Mutating a minibinder against a prophage protein

The target was a prophage protein from Enterobacteriaceae.

Target sequence: MSDNSGYSDDQLREAEYRKALSSITTKVLDSFLRAKGVPDECPMCGQSEMVVPQVQFVNQDNGKDIMGRHAHYGEYIKNEDESFNPINYSYHVICKHCGYIMQYNTGVVLSWYLREKNSNV

Starting binder sequence: HIDPNELTIEEAMRLFSKEGFDTDYYIEDGKYILVLTDRETFNTVFITSKEPVVKKELIVKLLKKKRQ

This is the structural model for those sequences.
Amino acid sequence: MSDNSGYSDDQLREAEYRKALSSITTKVLDSFLRAKGVPDECPMCGQSEMVVPQVQFVNQDNGKDIMGRHAHYGEYIKNEDESFNPINYSYHVICKHCGYIMQYNTGVVLSWYLREKNSNV
Amino acid sequence: HIDPNELTIEEAMRLFSKEGFDTDYYIEDGKYILVLTDRETFNTVFITSKEPVVKKELIVKLLKKKRQ
């Protein structure tokens, strides 16, 4: 029997989402883009200089990498109730040549990723 | 006790800046958060600590990864 006292339902749901999103590395995001037929070249300038920023969270007090390394996702819609919803976030694929930024909805990518993991069982 | 295996955040920021990172830090909920952004890849590391220091072993690990 698990005991979650000290956390709200919203906090538990947010932690679940963030944990799942921590598995979406830049390689996973690249696989999503290839599966959807997105070309490697920037759609604006045609150059192949696309980068996907990664983030890593390290807590050095416990000597462990808390979250690992995953593709950065940023909030573009802020919920009034402060609830966490991946649909309000996007991944950024940045052209280093011309500065064009492609945005891909985090909720869409997460849903695809979870389906892919289940289909490989 | 004295910990010879640590740098202050300021010392670490100067070192990482010379190694090709944009650096910043802030305090949130009583913890120090050092932010390192690689200028070439835009990859970012957030280092959280109760103390305003960074362990040398972590610095070595991060610099090794960057140098390839």

All structures and binding outcomes described here were computed, not measured.

The first variant combined Glu40Gln and Phe46Asp. Binder Glu40, in a loop, had formed a salt bridge and a backbone hydrogen bond with target Lys96, while Phe46, on the binder's fourth strand, had rested against target Phe57. With these mutations in place, the target was predicted to be engaged worse than by the parent sequence. Gln40 hardly reached target Lys96. Asp46 kept the backbone bonds to target Gln56 and Val58, but a carboxylate probably made a poor neighbour for an aromatic ring. Both mutations were dropped.

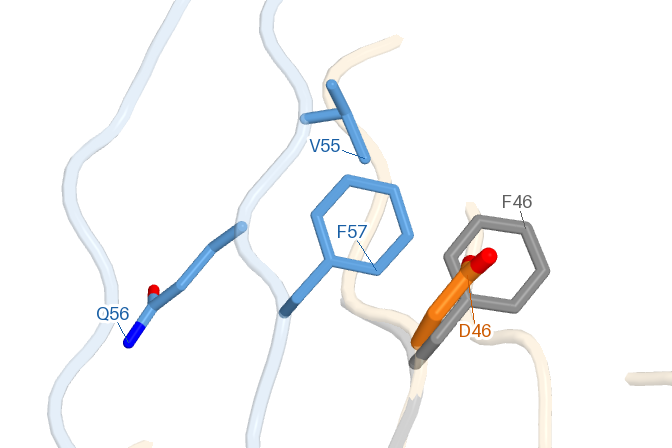
Phe46Asp beside target Val55, Gln56 and Phe57, with the old side chain gray, the new one orange and target residues blue. These views use one predicted model apiece and draw its polar contacts as dashes; the text goes by what most predictions agree on, which may be fewer bonds.

Asn43Ser and Thr44Arg changed neighbours on the fourth strand. Asn43 had hydrogen-bonded to the backbone of target Gln54, and Thr44 had paired backbone to backbone with target Gln54 and Gln56. Predicted binding improved over the parent sequence. Ser43 and Arg44 made the same contacts as their predecessors, leaving the gain unexplained. This variant became the parent sequence.

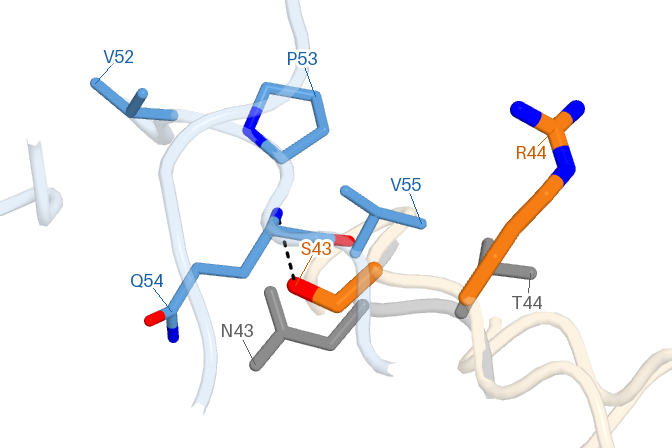
Asn43Ser and Thr44Arg beside target Val52, Pro53, Gln54 and Val55.

Next came Phe46Tyr and Lys65Tyr. Phe46 had touched target Phe57, and Lys65, on the binder's second helix, had lain against target Met67 and near the positive Arg69. Set against the parent sequence, this variant was predicted to be an equivalent binder. Tyr46 contacted target Val55 as well as Phe57, and Tyr65 leaned on target Arg69. Keeping an aromatic ring at 46 plausibly preserved the fit, but neither mutation was retained.

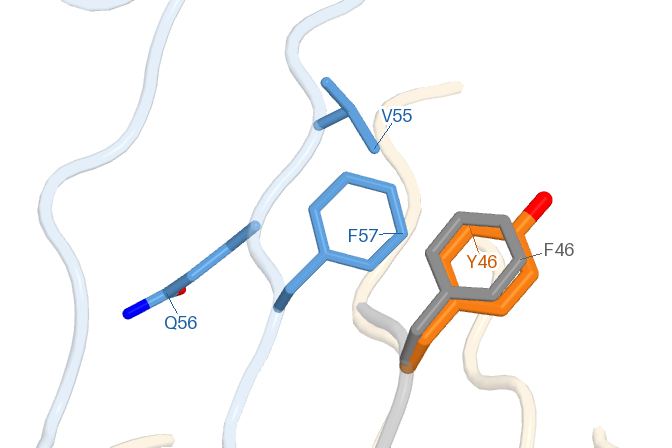
Phe46Tyr beside target Val55, Gln56 and Phe57.

Phe42Leu and Phe46Glu replaced two rings on the fourth strand. Phe42 had nestled among target Val51, Pro53 and Ile94, and Phe46 against target Phe57. With both in place, modelled engagement was far worse than with the parent sequence, which was kept. Leu42 no longer reached target Val51, and Glu46 put a charge against target Phe57. Reduced hydrophobic contact and the cost of stripping water from a carboxylate could both have contributed.

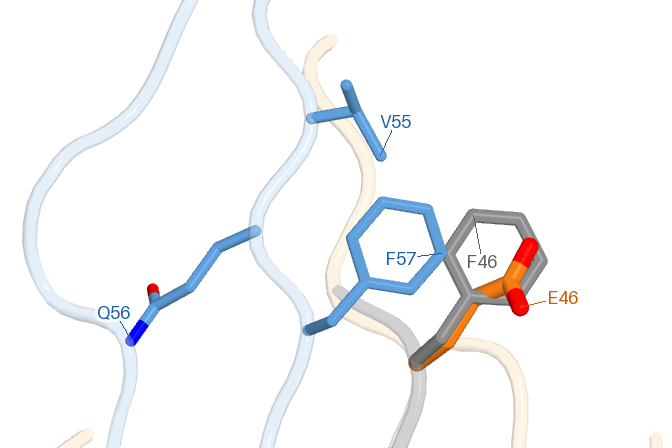
Phe46Glu beside target Val55, Gln56 and Phe57.

Lys50Ile, in a loop, was paired with Val53Thr, on the fifth strand. The old residues had hydrogen-bonded through their backbones to target Asp61 and Gln60, respectively. Computed binding held steady versus the parent sequence. Both bonds survived, as backbone bonds often do when side chains change, and binder Ser49 gained a hydrogen bond to target Asp61. The pair was not carried forward.

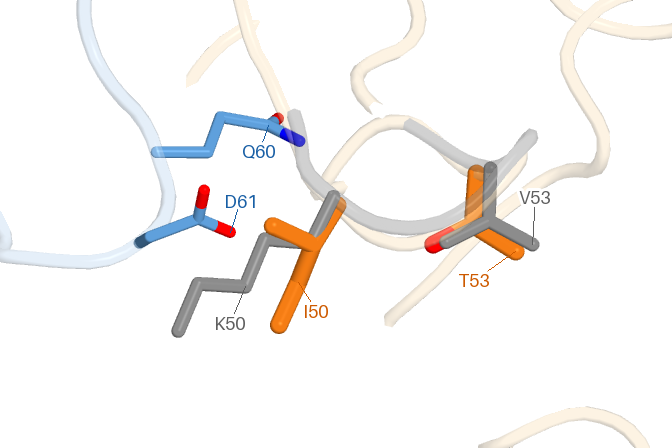
Lys50Ile and Val53Thr near target Gln60 and Asp61.

Lys50Arg and Lys55Asp followed. Lys50 had lain against target Asp61, while Lys55, on the fifth strand, had touched and hydrogen-bonded to target Gln60. The variant was predicted to be an equivalent binder to the parent sequence. Arg50 formed a salt bridge with target Asp61, and Asp55 formed one with target Lys64 while losing the bond to the backbone of Gln60. Exposed ion pairs compete with water, which may be why they brought no net gain. The parent sequence stood.

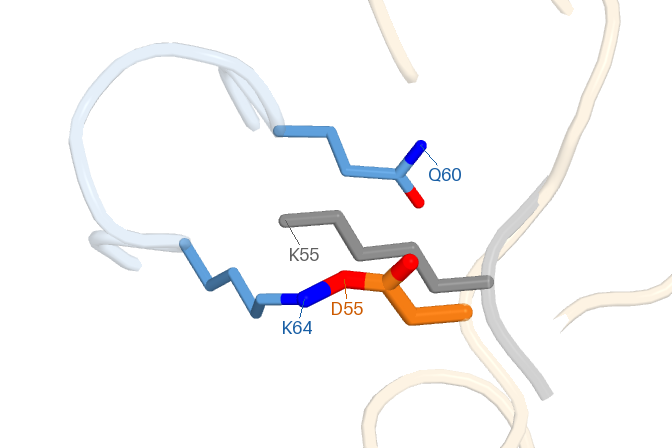
Lys55Asp near target Gln60 and Lys64.

Val45Met and Leu58Ala altered a strand residue that had touched target Gln56 and a helix residue that had touched target Val58. With these in place, the target was predicted to be engaged worse than by the parent sequence. Met45 still met target Gln56, but Ala58 lost target Val58, and binder Ser49 switched its hydrogen bond from target Gln60 to Asp61. Alanine was perhaps too short to supply leucine's hydrophobic contact, though its effect was not isolated. The variant was discarded.

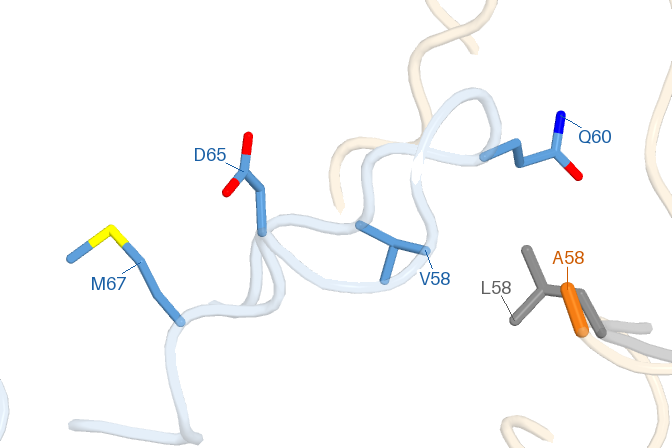
Leu58Ala with target Val58, Gln60, Asp65 and Met67.

Ser43Thr and Arg44Phe returned to the fourth strand, where Ser43 had bonded to the backbone of target Gln54 and Arg44 had paired with target Gln54 and Gln56. Predicted binding improved over the parent sequence. Thr43 hydrogen-bonded to target Gln54 and also touched Arg69, Phe44 kept the backbone pairing, and binder Phe42 gained a backbone bond with target Gln54. Threonine and phenylalanine both suit β-strands, so together they may have steadied a longer pairing. This variant became the parent sequence.

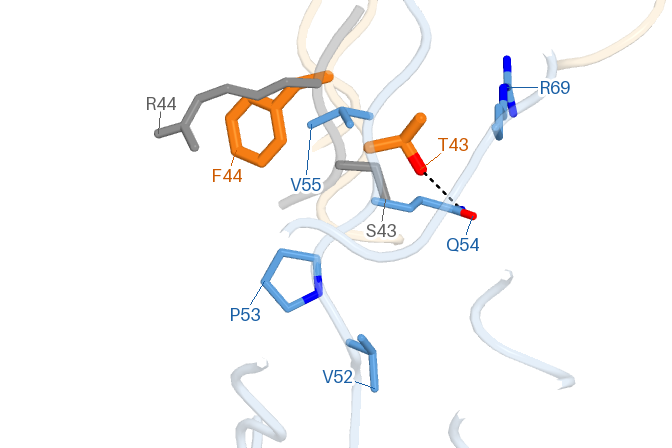
Ser43Thr and Arg44Phe with target Val52, Pro53, Gln54, Val55 and Arg69.

Phe42Ile was then combined with Ser49Arg. Phe42 had contacted target Val51, Pro53, Ile94 and Lys96, and Ser49, at the strand's other end, had hydrogen-bonded to target Gln60. Set against the parent sequence, the variant was predicted to be a far weaker binder, and it was dropped. It could not be placed reliably on the target, so its contacts were unknown. Losing the broad ring or crowding a serine site with arginine could each have been responsible.

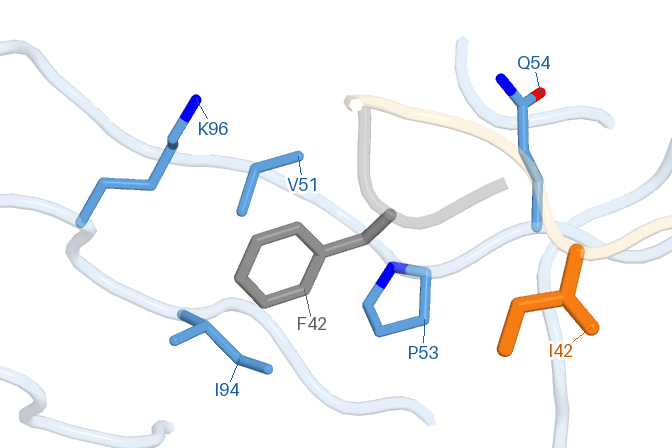
Phe42Ile, overlaid on the parent sequence's pose, with target Val51, Pro53, Gln54, Ile94 and Lys96.

Arg39Met and Ser49Glu changed a loop residue that had only grazed target Lys96 and the serine bonded to target Gln60. With them in place, modelled engagement was worse than with the parent sequence. Glu49 lost that bond and sat near the likewise negative target Asp61, while binder Ile47, Val53 and Lys55 each lost a contact with target Gln60. Charge repulsion may have loosened this end of the interface. Neither mutation was kept.

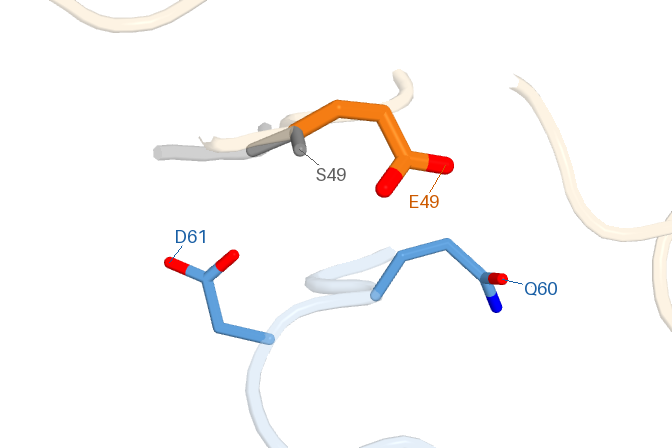
Ser49Glu near target Gln60 and Asp61.

Glu40Gln and Lys55Gln neutralized two binder residues, the first salt-bridged to target Lys96 and the second hydrogen-bonded to target Gln60. Predicted binding held steady versus the parent sequence, which stayed in place. Each glutamine kept the bond made by its own backbone. The salt bridge and the bond to the backbone of target Gln60 disappeared, suggesting that they had contributed little.

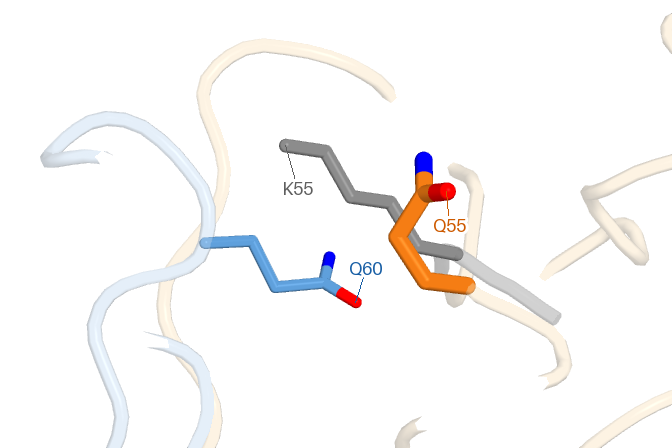
Lys55Gln beside target Gln60.

Glu40Ala and Lys55Asp replaced the same partners of target Lys96 and Gln60. This variant was computed to be an equivalent binder to the parent sequence and was not adopted. Ala40 and Asp55 retained their backbone bonds despite a shortened side chain and a reversed charge, so both positions seemed to work mainly through the main chain.

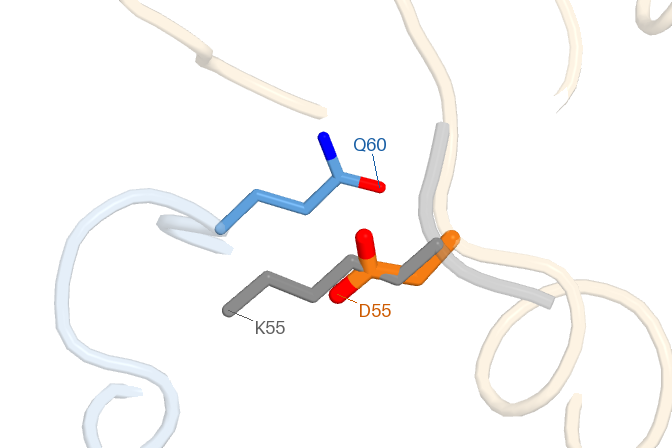
Lys55Asp beside target Gln60.

Glu40Asp shortened the acid that had paired with target Lys96, and Val45Ile enlarged the residue lying against target Gln56. With both in place, the target was predicted to be engaged as well as by the parent sequence. Asp40 kept the backbone bond without the salt bridge, and Ile45 kept the contact, probably because it shares valine's branched, nonpolar shape. The parent sequence was unchanged.

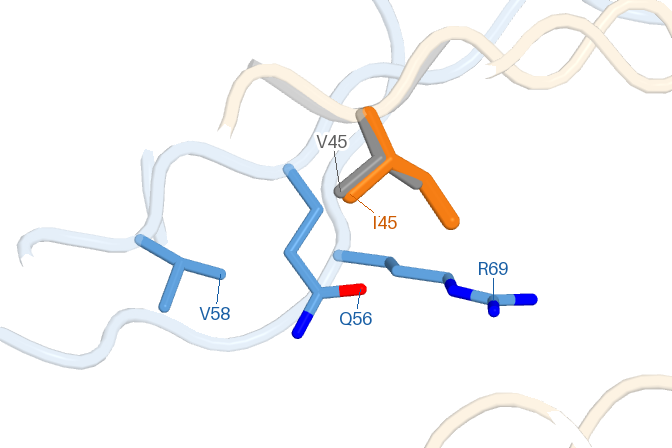
Val45Ile with target Gln56, Val58 and Arg69.

Arg39Lys and Leu62Pro involved a loop residue and a second-helix residue that had only brushed target Lys96 and Gln56, respectively. Predicted binding deteriorated sharply versus the parent sequence, and no dependable bound arrangement emerged. Proline lacks the backbone hydrogen that a helix needs, so it may have disrupted the binder's own fold, although it was not tested alone. The variant was rejected.

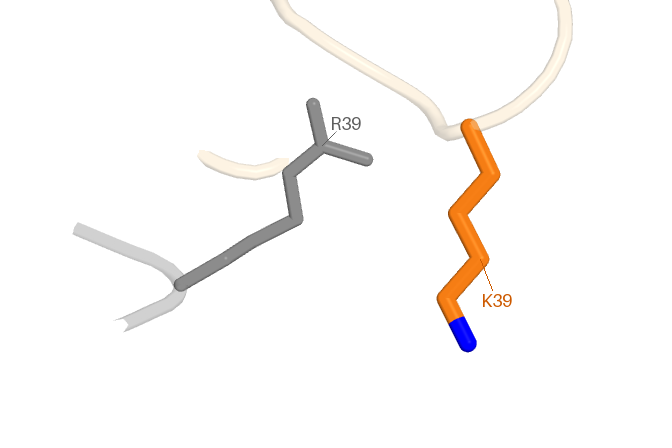
Arg39Lys, overlaid on the parent sequence's pose, with no target residue near enough to draw.

Thr43Asn and Phe44Ile came next. Thr43 had contacted target Gln54 and Arg69, and Phe44 had paired with the backbone of target Gln54 and Gln56. Set against the parent sequence, the variant was predicted to be a much weaker binder. Ile44 kept its pairing, but Asn43 lost target Arg69 and bonded to the backbone of target Gln54, while binder Phe42 lost its own bond to that backbone. Asparagine may have competed with the strand pairing, though removing the ring at 44 could also have mattered. Both were dropped.

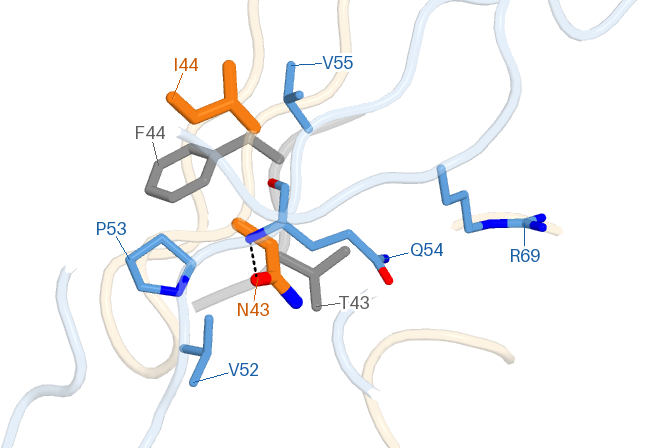
Thr43Asn and Phe44Ile with target Val52, Pro53, Gln54, Val55 and Arg69.

Phe44Leu and Ile47Asp also fell on the fourth strand, where Phe44 had made its backbone bonds and Ile47 had rested on target Gln60. With these in place, modelled engagement was far worse than with the parent sequence, which was retained. The complex was too uncertain to show new contacts. Aspartate is charged and a poor strand former, so it may have unsettled the strand, but leucine's share was unknown.

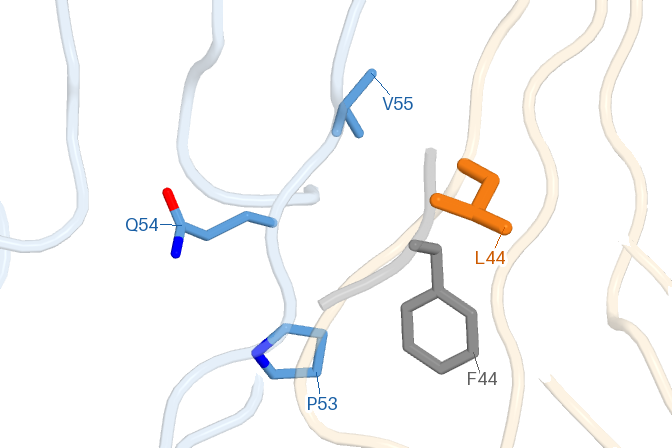
Phe44Leu with target Pro53, Gln54 and Val55.

Ser49Ala and Val53Lys changed two hydrogen-bond partners of target Gln60. Computed binding held steady versus the parent sequence. Lys53 kept its backbone bond, Ala49 touched target Gln60 without bonding to it, and binder Ile47 and Leu58 lost contact with that glutamine. Small size therefore seemed more important at 49 than the hydroxyl. Neither mutation was carried forward.

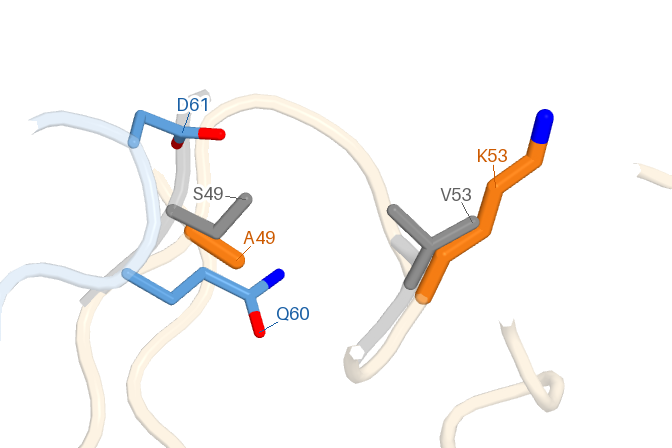
Ser49Ala and Val53Lys near target Gln60 and Asp61.

Val35Thr accompanied Thr43Asn. Val35, on the binder's third strand, had made no consistent target contact, whereas Thr43 had met target Gln54 and Arg69. The variant was predicted to be a far weaker binder than the parent sequence and was discarded. Asn43 again bonded to the backbone of target Gln54 as binder Phe42 lost its bond there. Binder Val45 and Ile47 lost target Gln56 and Gln60, although binder Phe44 gained target His72. The repeated pattern pointed to asparagine, without excluding an effect of Thr35 on the fold.

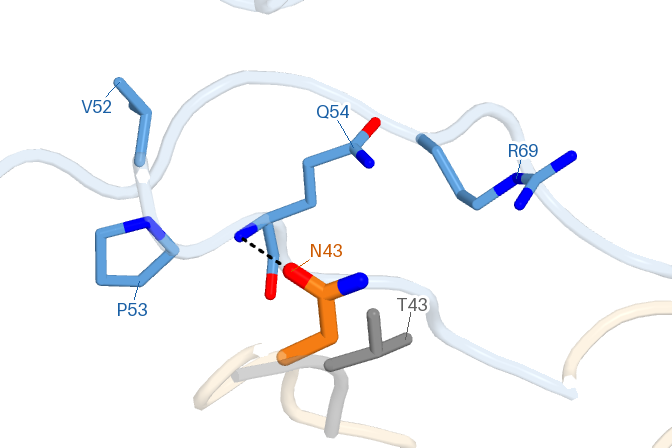
Thr43Asn with target Val52, Pro53, Gln54 and Arg69.

Val54Phe and Lys65Met replaced a fifth-strand residue that had scarcely reached target Gln60 and the lysine lying against target Arg69. With both in place, the target was predicted to be engaged as well as by the parent sequence. Phe54 rested on target Gln60, Met65 touched target Gln56 and Arg69, and binder Ile47 shifted from target Gln60 to Val58. Added contact and relief of like charges apparently counted for little here, and the mutations were not kept.

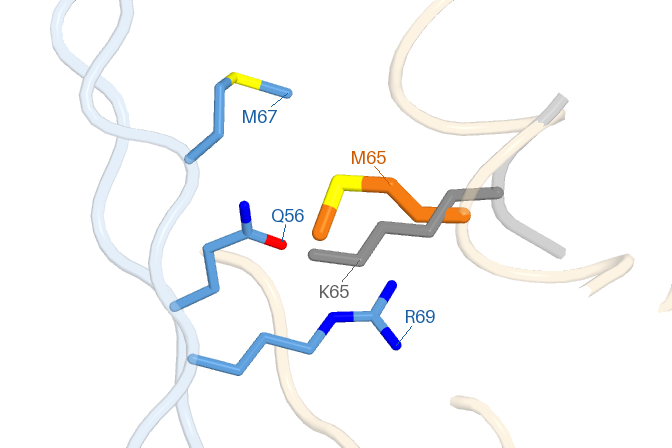
Lys65Met with target Gln56, Met67 and Arg69.

The best design overall was the Ser43Thr and Arg44Phe variant, which differed from the start by Asn43Thr and Thr44Phe. It was predicted to bind far better than the starting design, with a confidently modelled interface.

Final binder sequence: HIDPNELTIEEAMRLFSKEGFDTDYYIEDGKYILVLTDRETFTFVFITSKEPVVKKELIVKLLKKKRQ

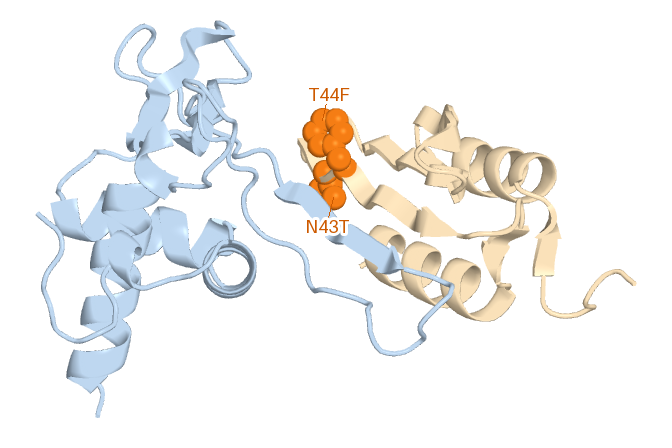
The final complex, with the target pale blue, the binder pale orange and the side chains of Asn43Thr and Thr44Phe as orange spheres.

The predictions favored a binder whose fourth strand paired, through the backbones of positions 42, 44, 46 and 48, with target Gln54, Gln56, Val58 and Gln60. Along that strand they favored phenylalanine at 42 against target Val51, Pro53 and Ile94, threonine at 43 together with phenylalanine at 44, and an aromatic ring at 46 against target Phe57. Branched nonpolar residues at 45 and 47, a small residue at 49 and leucine at 58 appeared to support the pairing. Binder positions 40, 50, 53, 54, 55 and 65 tolerated the substitutions tried, and extra salt bridges brought no predicted gain.

Because mutations came in pairs, these single-residue preferences remained inferences. Within that limit, the predictions favored avoiding acids at binder positions 46, 47 and 49, arginine at 49, asparagine at 43, aliphatic replacements for the rings at 42 and 44, alanine at 58 and proline within the second helix.